Q: The target is a TNT domain-containing protein from an unclassified Curtobacterium, possibly just one domain of it, and the binder is a 90-residue minibinder.

Target: MSATLLAFLDRPIPSPLTMARAEVDAIESRLAPYYPELRQQIAARGGISLIQLPPGVLVDRIGAMDGWLLNQLNSSFESRSLPPTALRRPSGVHQFVTEATVLVQASIVQPWFGQPGGAIRYTIADESLTVRDLLVEGSLRRIAAPVRAAEM

Starting design: MTREEIVEELKKMDRKERVKLIVSVLRLAFRKNSPELKELALELLKINGNEKTYNLLKEYEGVAKEKGDIAFFAISYSLYEEEGMPEDYP

How does the binder sit?

A: It docks mainly through helices 2 and 5. Binder R27, R31, D69 and F72 gather around the target loop carrying D66 and W68, while binder Y60 and I70 lie against target W112 and F113. All structures and effects here come from computation, with nothing measured by experiment. Each step makes swaps in the template, the best binder so far, and is judged against it.

Q: Binder D69, in helix 5, forms a salt bridge with target R61 and hydrogen-bonds to the backbone of target W68 and L69. Loop residue Y89 rests on target A64. What does D69E/Y89F do?

A: The pair is predicted to boost binding and becomes the template. E69 keeps the salt bridge and the W68 bond but loses the L69 bond, while F89 lies against target M65 and H94. Neither swap can be credited separately.

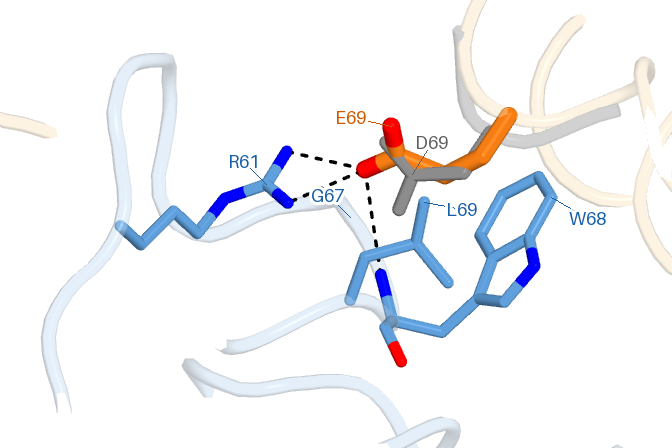
D69E beside target R61, G67, W68 and L69, with the old side chain gray, the new one orange and target residues blue. These views use one predicted model apiece and draw its polar contacts as dashes; only those that persist from model to model count as bonds in the text.

Q: E9, in binder helix 1, only grazes target M1. What about E9M?

A: Predicted binding is essentially unchanged, so the template stays. M9 settles against target M1, but this contact at the chain's tip seems to add little.

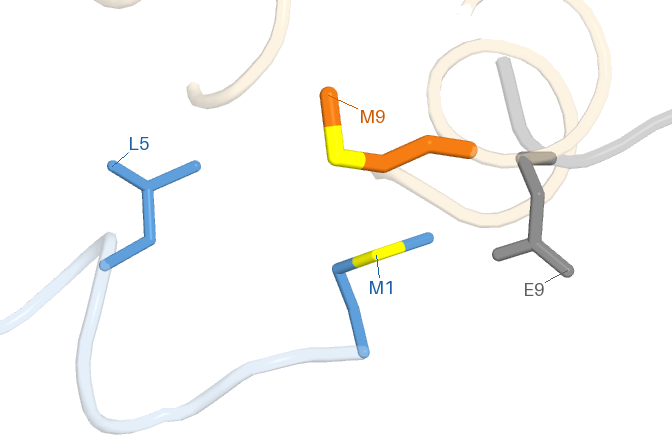
E9M with target M1 and L5.

Q: Next is R31V/E69L/F89Y/P90E. R31, in helix 2, touches target W68 and E127 and bonds to the I124 backbone. E69 pairs with target R61, F89 touches target M65 and H94, and P90 has no steady partner.

A: This is expected to hurt badly, and the set is dropped. No reliable binding arrangement emerges. Valine and leucine cannot make the polar contacts of R31 and E69, a plausible cause, though four swaps share the blame.

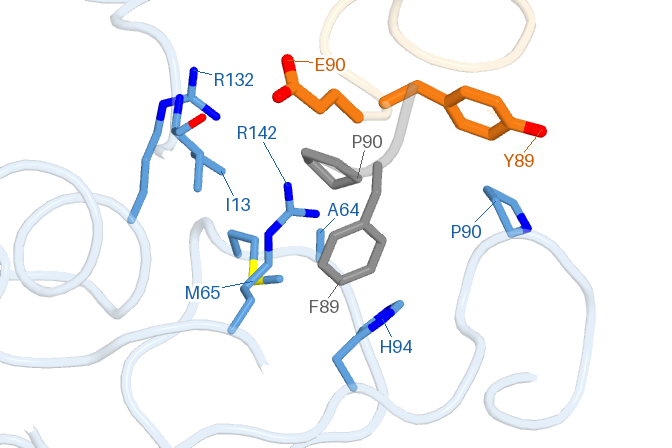
F89Y and P90E, laid onto the template's pose, near target A64, M65, H94 and R132.

Q: R27, in helix 2, lies across target D66, W68 and T130. How does R27K fare?

A: It is predicted to diminish binding, so arginine stays. Lysine keeps the charge and touches target D66 and W68, but misses T130. Arginine's broad, flat tip probably covers this patch better.

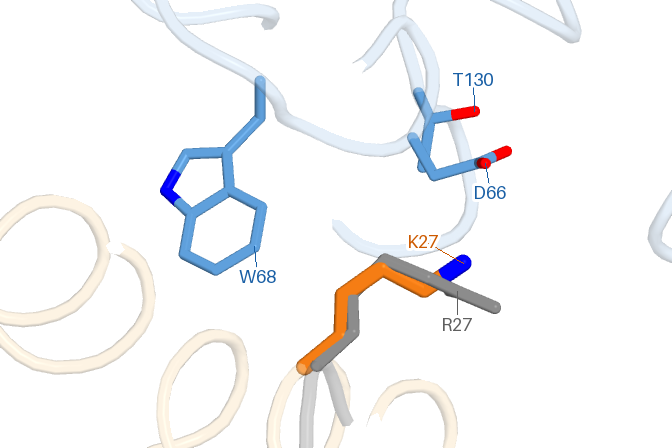
R27K with target D66, W68 and T130.

Q: F73, in helix 5, sits against target G63, P83 and A86. What happens with F73D?

A: The swap is expected to help and joins the template. D73 gives up the ring's contacts for a salt bridge with target R61. That arginine apparently favors a second acidic partner over a hydrophobic neighbor.

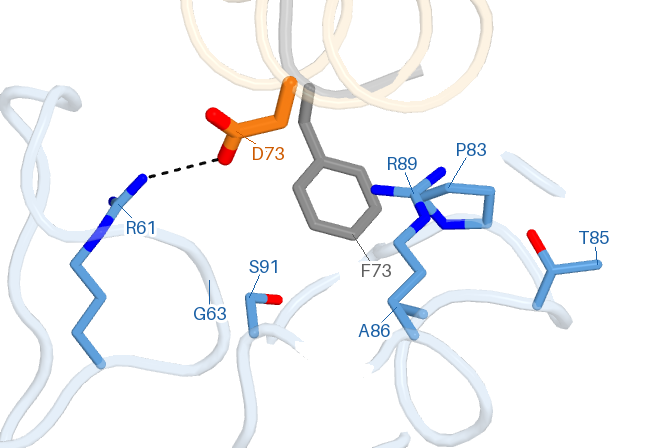
F73D among target R61, G63, P83 and A86.

Q: E69 pairs with target R61 and bonds to the W68 backbone. And E69K?

A: Predicted binding diminishes sharply, and the swap is discarded. K69 only rests on target W68, both polar links vanish, and the binder shifts. A positive charge is probably repelled by R61.

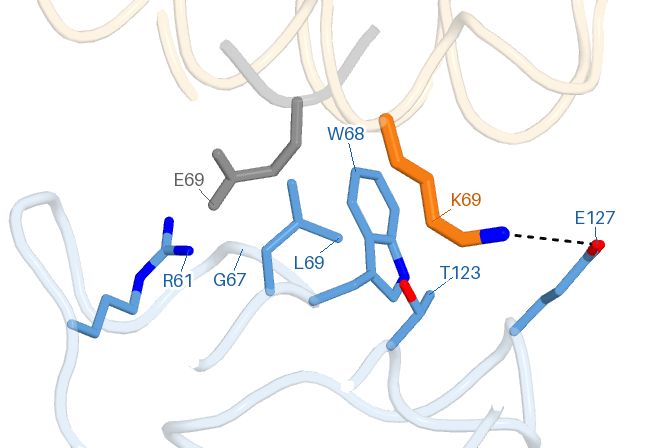
E69K with target R61, G67, W68 and L69.

Q: K20, in helix 2, forms a salt bridge with target D10. In this template, binder P90 touches target A64 and its backbone bonds to target R132. What does K20F/P90Y give?

A: It is expected to make little difference, and the template stands. F20 trades the salt bridge for contact with target L5 and F8, while Y90 makes a backbone-to-backbone bond with target M65. Gains and losses may cancel.

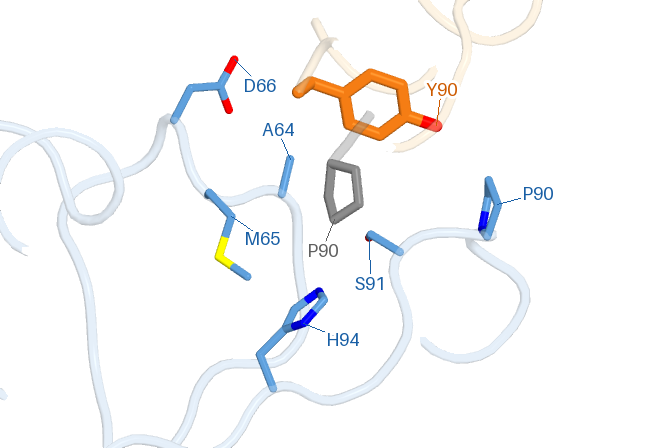
P90Y near target A64, M65 and D66.

Q: Y77, in helix 5, leans on target R89 and P90. What about Y77F?

A: This is predicted to boost binding and is carried forward. F77 lies against target R88 and R89, and binder D73 gains contact with target G63. The hydroxyl had no evident bonding partner, so a plain ring may fit better along the arginines.

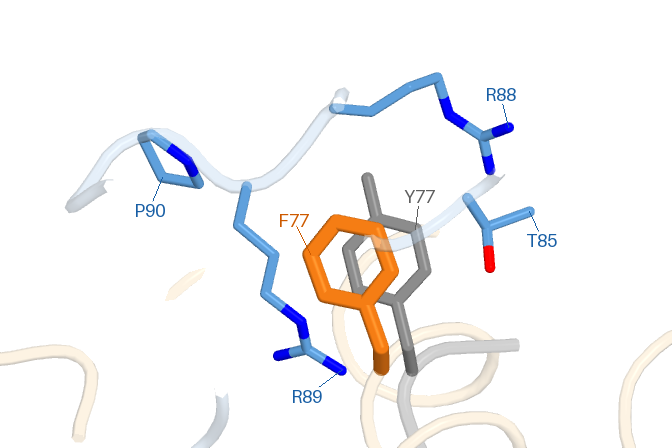
Y77F with target T85, R88, R89 and P90.

Q: Binder P90 now just brushes target H94. Does P90L change things?

A: It is expected to hurt, so proline remains. L90 makes fuller contact with target H94, but binder D73 loses its links to target G63 and A64 and sits near the like-charged target D66. That disturbance may outweigh the added contact.

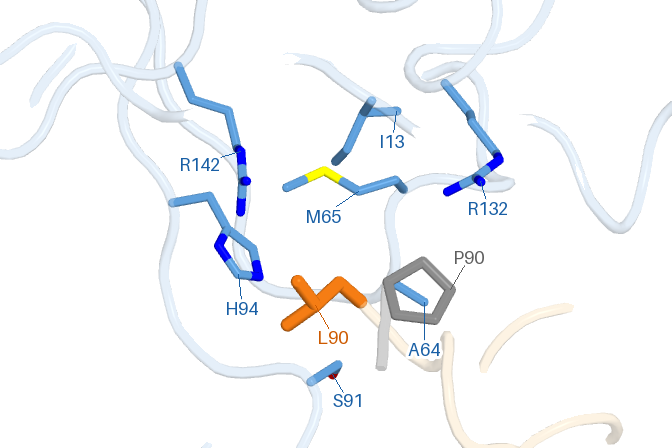
P90L near target A64, M65, H94 and R132.

Q: K65, in helix 5, forms a salt bridge with target E127. And K65R?

A: The swap is predicted to diminish binding and is left out. R65 keeps the bridge, so the local contacts don't explain it, although binder D73 again loses target G63 and A64.

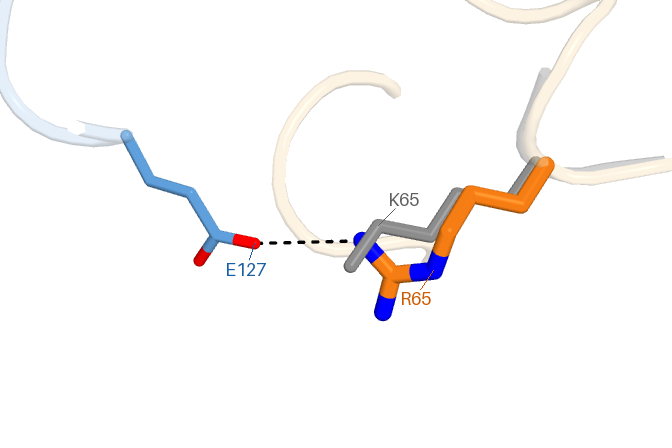
K65R with target E127.

Q: Back to R27, spanning target D66, W68 and T130. What does R27H do?

A: Histidine is expected to hurt and is not kept. It touches target W68 and T130 but loses D66. Like lysine, it covers only part of the patch, suggesting that arginine's reach and shape both matter.

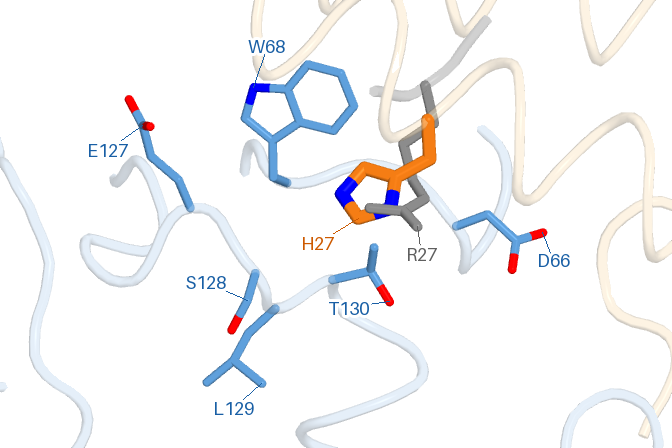
R27H with target D66, W68 and T130.

Q: E69 pairs with target R61, and F77 lies on target R88 and R89. How about E69Q/F77T?

A: Together they are predicted to diminish binding greatly, and the template holds. Q69 keeps the bond to the target W68 backbone but loses the salt bridge. T77 hydrogen-bonds to target R89 in place of the ring's packing. Either loss could be responsible.

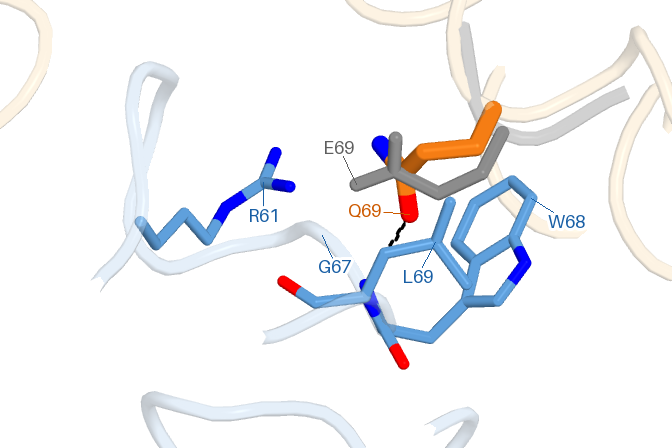
E69Q with target R61, G67, W68 and L69.

Q: R31 touches target W68 and E127 and bonds to the backbone of I124 and D126. What follows from R31H?

A: It is expected to hurt severely and is rejected. The binder no longer finds a dependable placement. Histidine is probably too short to reach those backbone carbonyls, as valine would be, and this single swap marks R31 as a likely anchor.

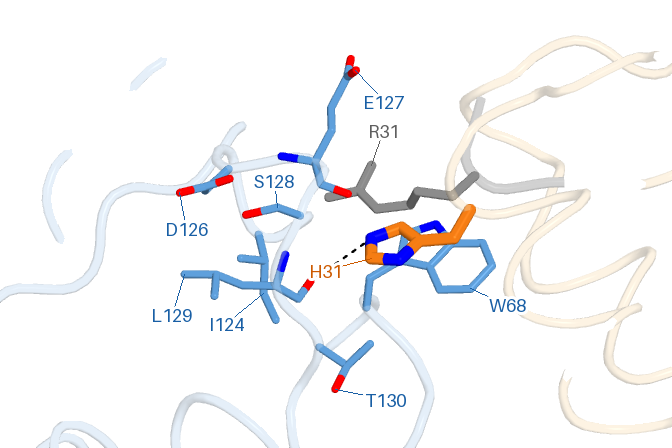
R31H with target W68, I124, D126 and E127.

Q: E69 still holds target R61 and the W68 backbone. What about E69D?

A: Returning to aspartate is predicted to boost binding, and it enters the template. D69 keeps the salt bridge and bonds to the backbone of both target W68 and L69, so the shorter acid seems better placed. The first step's gain may therefore have come from Y89F, though the surroundings have since changed.

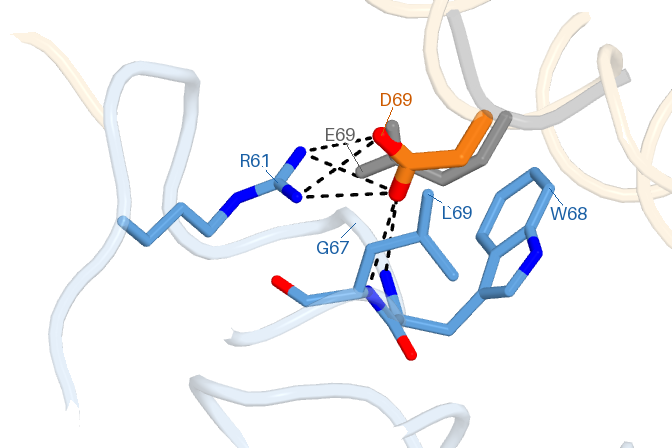
E69D with target R61, G67, W68 and L69.

Q: Now P35S/A74D/D88Y/P90N. P35, in helix 3, has no steady partner. A74, in helix 5, grazes target R89. In the tail, D88 brushes target I13, and P90 skims target A64, M65 and R132.

A: The combination is expected to help and becomes the template. D74 forms a salt bridge with target R89 and a hydrogen bond with T85. N90 touches target I13, bonds to R132 and pairs backbones with M65. S35 and Y88 make no lasting contact. The new polar links are plausible contributors, but no swap is isolated.

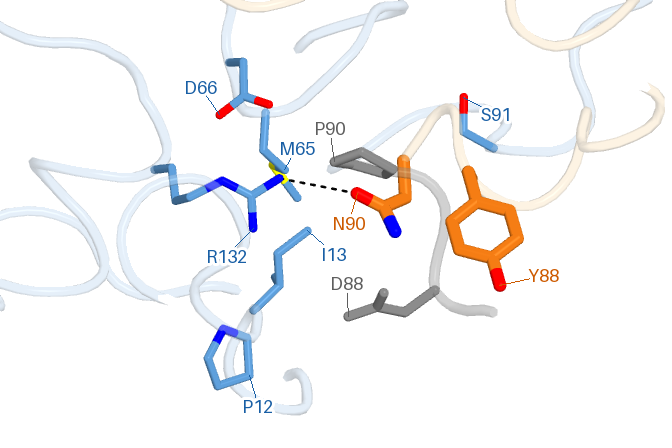
P90N and D88Y near target I13, M65 and R132.

Q: Which design is best overall, and what does this target want?

A: The best carries P35S/F73D/A74D/Y77F/D88Y/Y89F/P90N. It is predicted to bind far better than the start, with a confidently modelled interface.

Final design: MTREEIVEELKKMDRKERVKLIVSVLRLAFRKNSSELKELALELLKINGNEKTYNLLKEYEGVAKEKGDIAFDDISFSLYEEEGMPEYFN

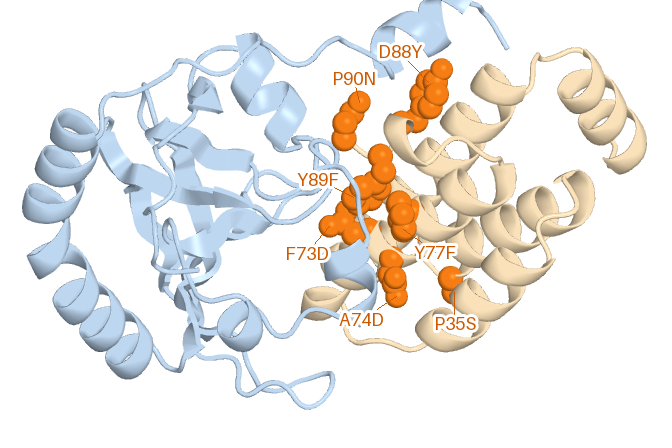
The whole final complex, with the target pale blue, the binder pale orange and side chains that differ from the start as orange spheres.

A: The predictions favor an acidic face on binder helix 5, with aspartates at 69 and 73 meeting target R61, and D69 also gripping the backbone of target W68 and L69. From helix 2, they favor arginine at 31 to reach the backbone of target I124 and D126, and at 27 to span target D66, W68 and T130. Phenylalanine is preferred to tyrosine at 77, beside target R89, and lysine to arginine at 65, opposite target E127. Binder D74, F89 and N90 appear useful, though each arrives with other swaps.

They argue against shortening either arginine, putting a positive charge at 69 or placing leucine at 90, and no variant lacking the acid at 69 fares well. Added hydrophobic contact near the target's N-terminus brings no predicted gain.